The target is the Gag protein of Bdelloidea, possibly a single domain of it.

Target sequence: MNYSSTLNSSSTQIDPALSDLRKAIVGNLIKNPKTFRGGKDDVKKWLEDIEHLLEIAHIPSNTRLDLISYSLRGDALEWYKTNRLSFTTWEIFVSSLKKLSLQIFMKKSH

Starting minibinder sequence: SEQELESLVLAATNYFVSRGQFDQIFDIIRKFLKYAKMSPEMISSLSEKFEKAGKLKEFEEVLKENN

A model of the two together, with the target as the first chain:
Amino acid sequence: MNYSSTLNSSSTQIDPALSDLRKAIVGNLIKNPKTFRGGKDDVKKWLEDIEHLLEIAHIPSNTRLDLISYSLRGDALEWYKTNRLSFTTWEIFVSSLKKLSLQIFMKKSH
Amino acid sequence: SEQELESLVLAATNYFVSRGQFDQIFDIIRKFLKYAKMSPEMISSLSEKFEKAGKLKEFEEVLKENN
Repeated sequence: MNYSSTLNSSSTQIDPALSDLRKAIVGNLIKNPKTFRGGKDDVKKWLEDIEHLLEIAHIPSNTRLDLISYSLRGDALEWYKTNRLSFTTWEIFVSSLKKLSLQIFMKKSH
Repeated sequence: SEQELESLVLAATNYFVSRGQFDQIFDIIRKFLKYAKMSPEMISSLSEKFEKAGKLKEFEEVLKENN
């Protein structure tokens, strides 16, 4: 059939719109990201802010893991690269990041 | 649904405005406006947030661009 049918359904337009908005949010999160270096940054507040947006945007766990590397800098980024394969879920990553931040915070003077 | 789209833009606005990333949120709002008209309630809510941030004029310009 060579005829094209035009569907003016809101639900048809909503699916592409949700996809485009999710892509725009992801793209804009990396343009000028708030960074976490592992030191004095408040890991709890940083995670709460970005987790809320990721949850509302329905960003799946694997996509969150790929995206978050753009927000990491310095020792935190190197740690992420070294341990990436161990982060099988977002929750494992969050737990591991909190442990890393605590370890850096407890870094002793000699 | 349009409610899902609006919820997503509201969450994104809260995040990006709190970080002073206005070009980023305006890009997202422009994309929303390609697919849907913003409800009067959402316009009022966003106008309040942008007014507090000193960006109400810029938000109004984005709305006019997509009429």

All structures and changes in binding described here come from prediction, not from measurement.

The first candidate carries I28Y in the binder's second helix, and it is predicted to bind more weakly than the starting design. The isoleucine rests against target A24, I25 and N28, whereas the tyrosine variant cannot be placed on the target with confidence. A large, rigid ring probably does not fit between these helices. The starting design remains the running best.

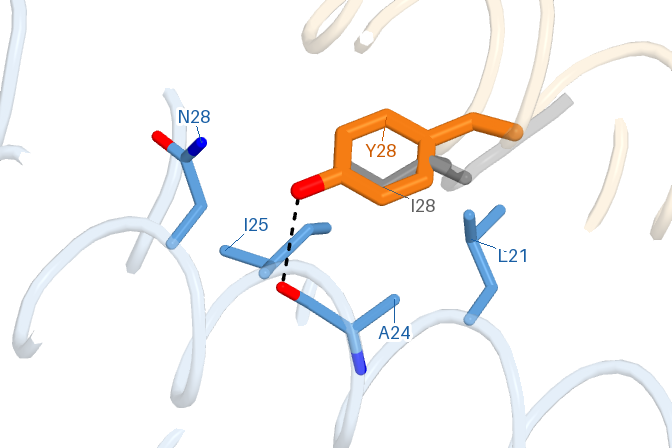
I28Y beside target L21, A24, I25 and N28, with the old side chain in gray, the new one in orange and target residues in blue. The close-ups each come from a single predicted structure, whose polar contacts are dashed; the text follows the consensus of the predictions, so the two can differ.

If Q24E is introduced into the same helix, the predicted verdict is little change. Glutamate keeps the glutamine's contact with target N28 and adds a hydrogen bond to target N32. An exposed hydrogen bond competes with water, which may be why it earns so little. The substitution is not kept.

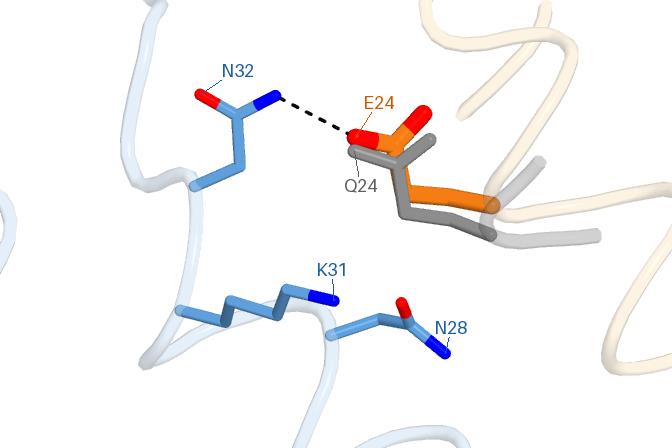
Q24E with target N28, K31 and N32.

After E51R, in the binder's third helix, the predicted affinity is about the same. Neither side chain makes steady contact with the target, so the charge reversal has no obvious partner to attract or repel. The running best stands.

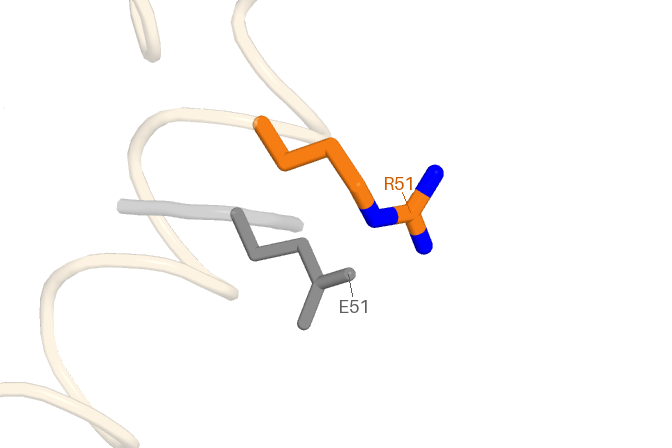
E51R, with no target residue near enough to be drawn.

As a result of D27H, in the second helix, predicted affinity is neither clearly gained nor lost. Histidine takes over the aspartate's hydrogen bond to target N28, suggesting that this position needs no negative charge. Binder K31 also forms a salt bridge with target D20, without evident benefit. The histidine is not retained.

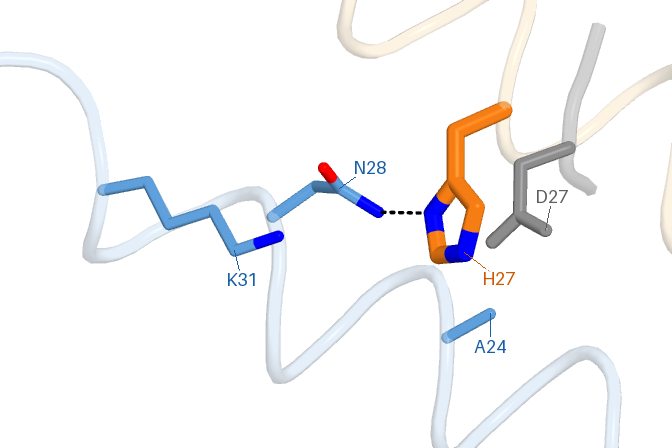
D27H with target A24, N28 and K31.

Set against the running best, the D27V variant is predicted to bind more weakly. Valine has no polar side-chain group and only grazes target N28, while binder Y15 loses contact with target I50. The salt bridge from binder K31 to target D20 appears again, so the missing hydrogen bond is the likelier difference from the histidine variant. D27 stays.

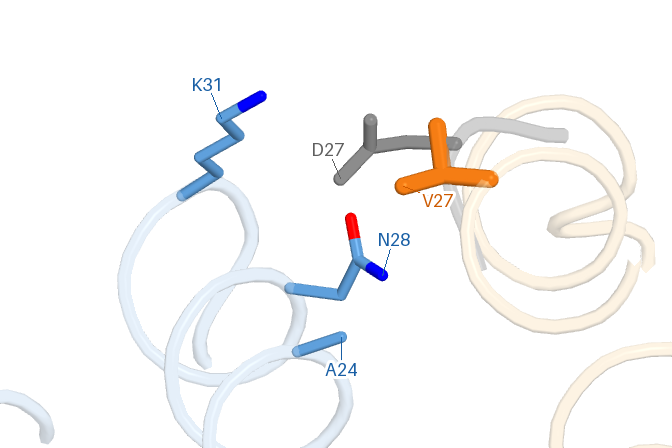
D27V with target A24, N28 and K31.

With Y15L in the first helix, the predicted verdict is impairment. The tyrosine lies against target L29, D49, I50 and L53, a largely hydrophobic patch with an acidic edge, and the leucine variant has no reliable binding arrangement. Leucine is hydrophobic too, but it lacks the reach, flat ring and polar tip that presumably suit this site. Y15 is kept.

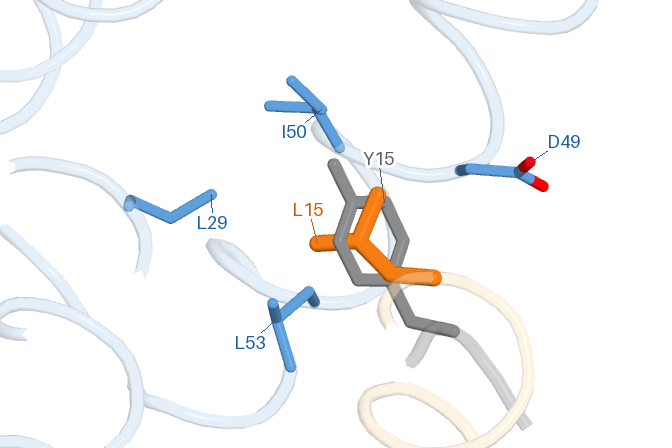
Y15L with target L29, D49, I50 and L53.

After I28V, the computed affinity is essentially unchanged. Valine still rests on target A24 and I25, giving up only the contact with target N28. Taken with the tyrosine result, this suggests that a compact, branched side chain suffices and that shrinking is safer here than enlarging. The running best keeps its isoleucine.

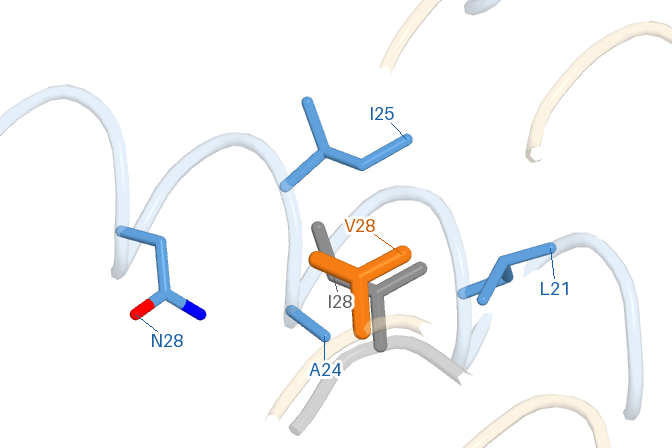
I28V with target L21, A24, I25 and N28.

As a result of S7T, in the first helix, predicted affinity is gained. Serine scarcely reaches target I56, but threonine settles against it. The added methyl group plausibly covers a little more of that hydrophobic side chain while the hydroxyl remains available to water. This candidate becomes the running best.

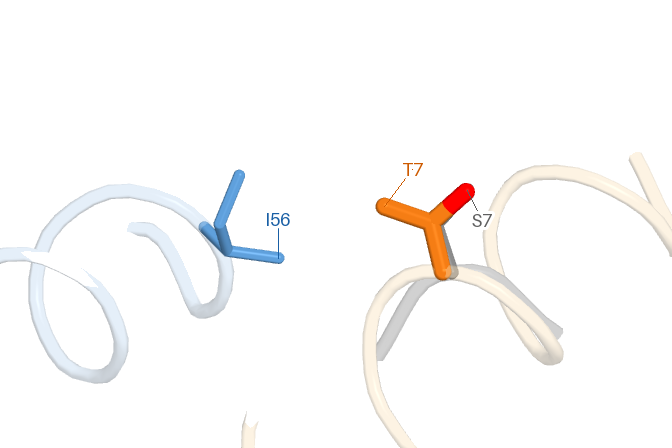
S7T with target I56.

Compared with that new running best, the R19N variant is predicted to bind more tightly. Arginine, near the end of the first helix, touches target K34 and forms a salt bridge with target D49; asparagine keeps only the contact with K34. Removing a positive charge beside the target's lysine may be worth more than the salt bridge, although the contacts alone do not establish this. R19N is carried forward alongside S7T.

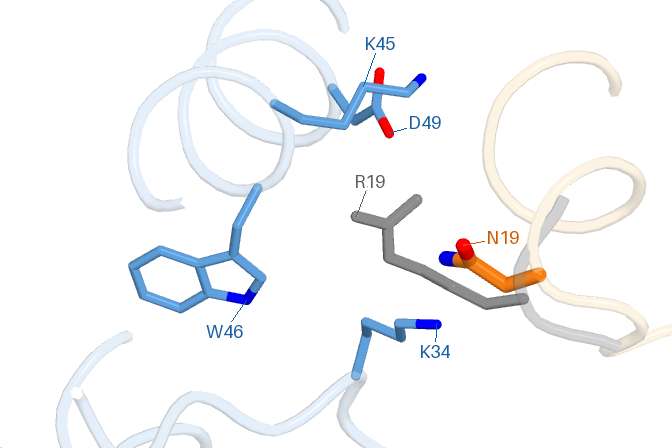
R19N with target K34, K45, W46 and D49.

If L5A is introduced, the predicted verdict is no real change. Leucine, early in the first helix, lies on target A17, L18 and L21, while alanine merely brushes L18 and L21. Binder V9 now contacts target L21 and may partly make up the loss. The running best is unchanged.

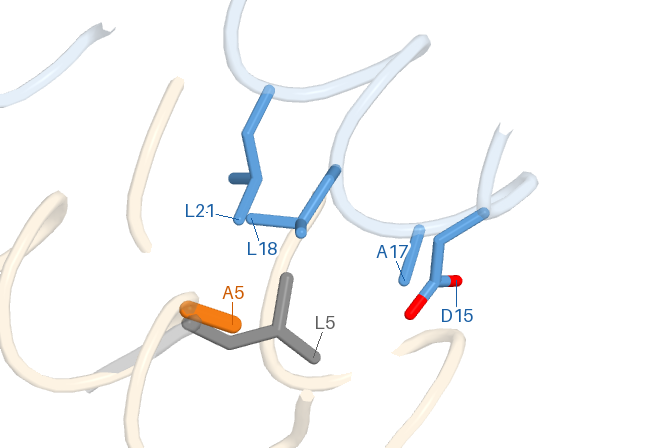
L5A with target D15, A17, L18 and L21.

After A12K, the predicted affinity is far lower. The alanine, midway along the first helix, sits directly against target I25, and the lysine variant yields no trustworthy model of the complex. A long, charged side chain probably finds neither room nor solvation against this hydrophobic surface. The substitution is dropped.

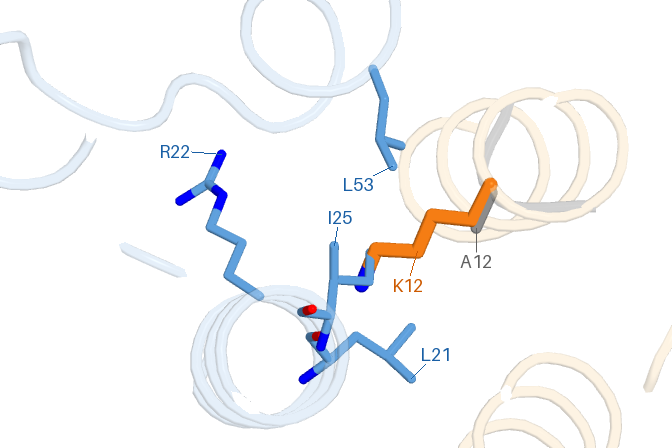
A12K, overlaid on the earlier design's pose, with target L21, R22, I25 and L53.

With K31V, in the second helix, affinity is predicted neither to rise nor to fall appreciably. The lysine's contact with target A24 gives way to valine contacts with target D20 and L21, and binder V9 also meets target L21. One modest patch of packing seems to be traded for another, and the running best holds.

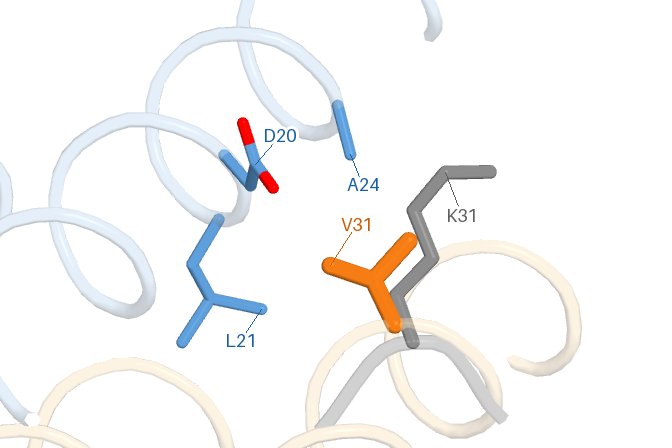
K31V with target D20, L21 and A24.

Against the running best, the A11F variant is predicted to bind far more weakly. Both alanine and phenylalanine contact target I56 from the first helix, so the contacts do not explain the size of the loss. One possibility is that the helices approach too closely to accommodate a ring comfortably. A11 stays.

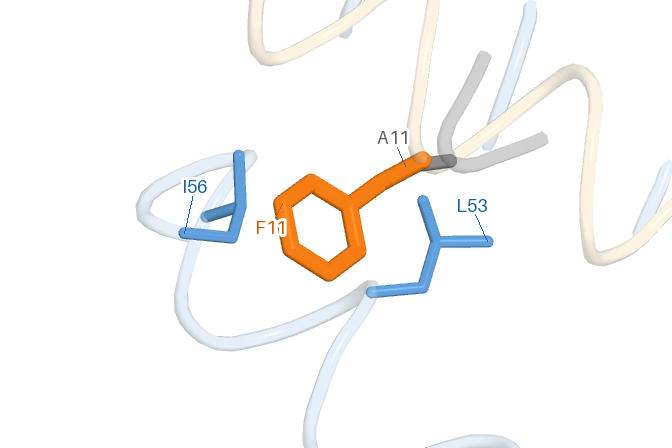
A11F with target L53 and I56.

If L8W is introduced, the computed verdict is little change. Tryptophan keeps the leucine's contacts with target L21, I25, I56 and A57, reaches target L18 and R22, and hydrogen bonds to the backbone of target I56. Its neighbours adjust: binder A12 shifts from target I25 to L53, binder I28 meets target N28, and binder F32 loses target L21. The site evidently has room for the ring, but the gains and disruptions may cancel. Leucine is retained.

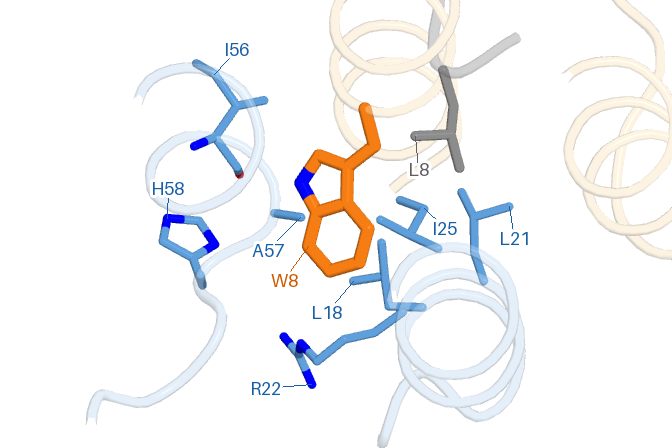
L8W with target L18, L21, R22, I25, I56, A57 and H58.

After Y15F, the predicted affinity is lower. Phenylalanine preserves the contacts with target L29, D49, I50 and L53 and adds target W46, while binder T7 rests on target I56. Lost packing therefore does not account for the result. Since leucine also falls short, the tyrosine hydroxyl may matter near target D49, though no hydrogen bond is identified there. The running best keeps Y15.

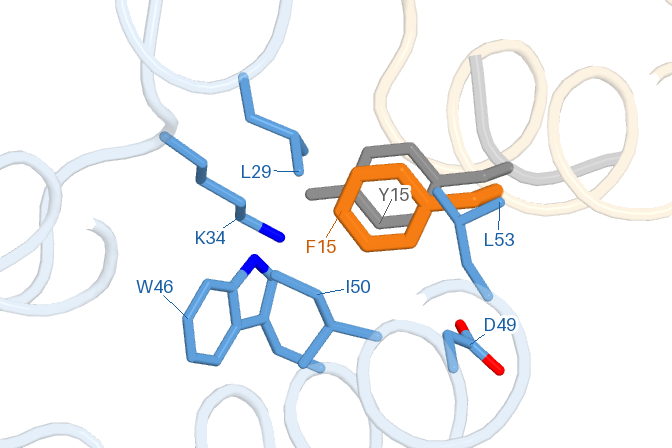
Y15F with target L29, K34, W46, D49, I50 and L53.

As a result of S1A/Y15F/F16L/Q24M, much predicted affinity is lost, and the binder's position on the target becomes uncertain. In the running best, binder S1 has no steady contact, Y15 occupies its hydrophobic patch, F16 lies on target N28 and L29, and Q24 touches target N28. Y15F is unfavorable alone, and altering the neighbouring ring may compound the harm, but the blame cannot be apportioned. None of these substitutions is kept.

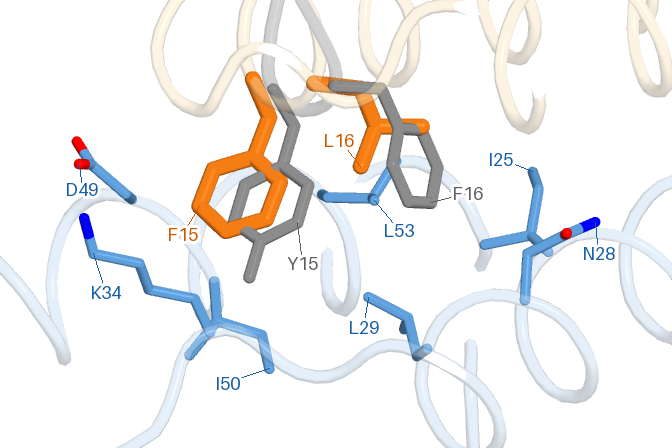
Y15F and F16L, overlaid on the earlier design's pose, with target I25, N28, L29, K34, D49, I50 and L53.

The L5M/V9L/F16Y/D27E variant and the running best are predicted to bind about equally. On the binder, M5 preserves the contacts with target A17, L18 and L21, L9 makes no steady contact, and Y16 touches the surface around target N28 and L29 only lightly. Binder E27 maintains the hydrogen bond to target N28, in keeping with a preference for polar groups there. The backbone of binder S1 gains a hydrogen bond to target D15, but binder E4 approaches that same negative charge, and binder I28 loses target A24. These effects may offset one another, and the set is not adopted.

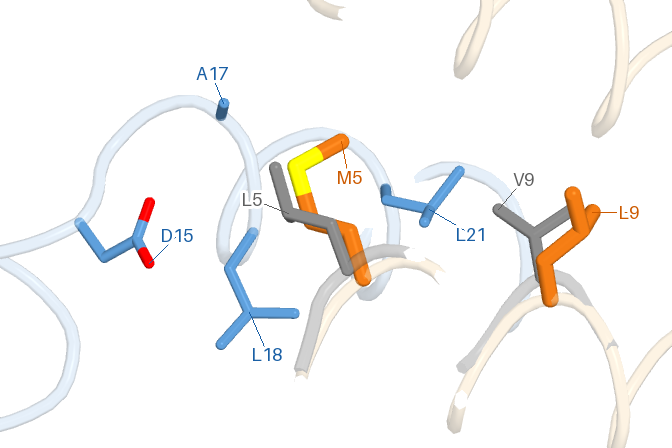
L5M and V9L with target D15, A17, L18 and L21.

If Q24E/K31V/M38P/M42L is introduced, the predicted verdict is improvement. Binder E24 contacts target N28 and N32 and hydrogen bonds to the latter, while binder V31 lies against target D20 and L21. Binder positions 38, in a loop, and 42, in the third helix, make no steady target contact before or after. Q24E and K31V each made little difference alone, so the gain could come from their combination or from the other two steadying the binder's fold, as proline can by stiffening a loop. The whole set enters the running best.

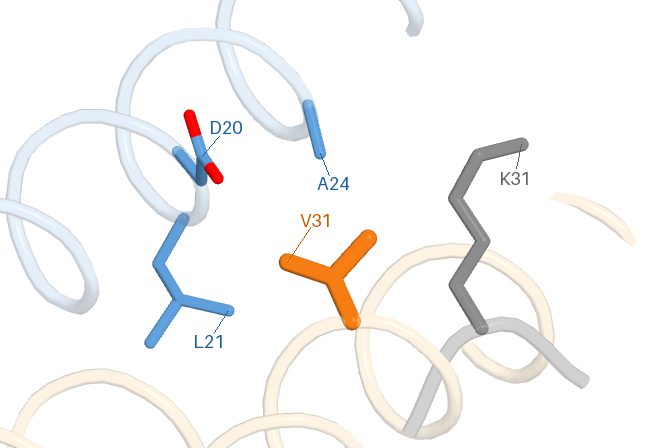
K31V with target D20, L21 and A24.

After L5A/A11Q/N19K/F22Y, the predicted affinity is far lower. Binder A5 keeps only faint contact with target L18 and L21, Q11 exchanges packing on target I56 for a hydrogen bond to target H58, and K19 loses touch with target K34. Binder position 22 remains off the interface, while binder Y15 loses target I50 and binder E24 loses its packing on target N32. L5A was tolerated earlier, so the enlargement at 11 and the restored positive charge at 19 are plausible suspects, though neither is isolated here. The candidate is set aside.

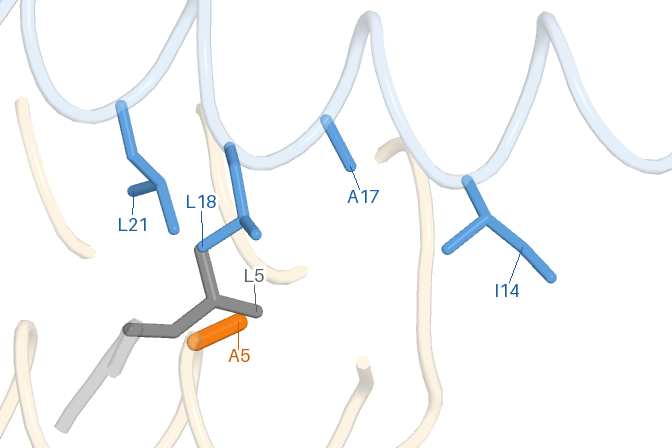
L5A with target I14, A17, L18 and L21.

The best design overall carries S7T/R19N/Q24E/K31V/M38P/M42L. It is predicted to bind far better than the starting design, through a confidently modelled interface.

Final sequence: SEQELETLVLAATNYFVSNGQFDEIFDIIRVFLKYAKPSPELISSLSEKFEKAGKLKEFEEVLKENN

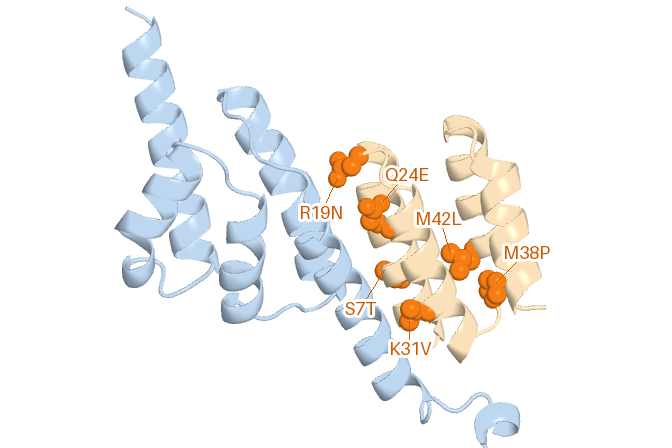
The whole final complex, with the target in pale blue, the binder in pale orange and side chains that differ from the start as orange spheres.

The predictions favor a binder whose first two helices fit closely over the hydrophobic surface formed by target L18, L21, I25, L29, I50, L53 and I56. On the first helix, they favor tyrosine at 15 over leucine or phenylalanine, alanine at 11 and 12, and a substantial hydrophobic residue at 8, where leucine does as well as tryptophan. Position 5 is more forgiving. Threonine is preferred to serine at 7, although its contact with target I56 is not steady in the final model, and neutral asparagine is preferred to arginine at 19, beside target K34.

On the second helix, the predictions favor isoleucine or valine at 28 and a side chain at 27 that can hydrogen bond to target N28, although that bond is not a steady feature of the final model either. Binder E24 and V31 are supported only as part of a set with P38 and L42. Binder F16 on target N28 and L29, binder Q21 bonded to the backbone of target N32, and binder Y35 bonded to target D20 persist from start to finish, but their individual worth is untested. The predictions argue most strongly against bulk at binder position 11 and a long, charged residue at 12, and also against a large ring at 28, valine at 27 and any assumption that an extra contact or salt bridge must tighten binding.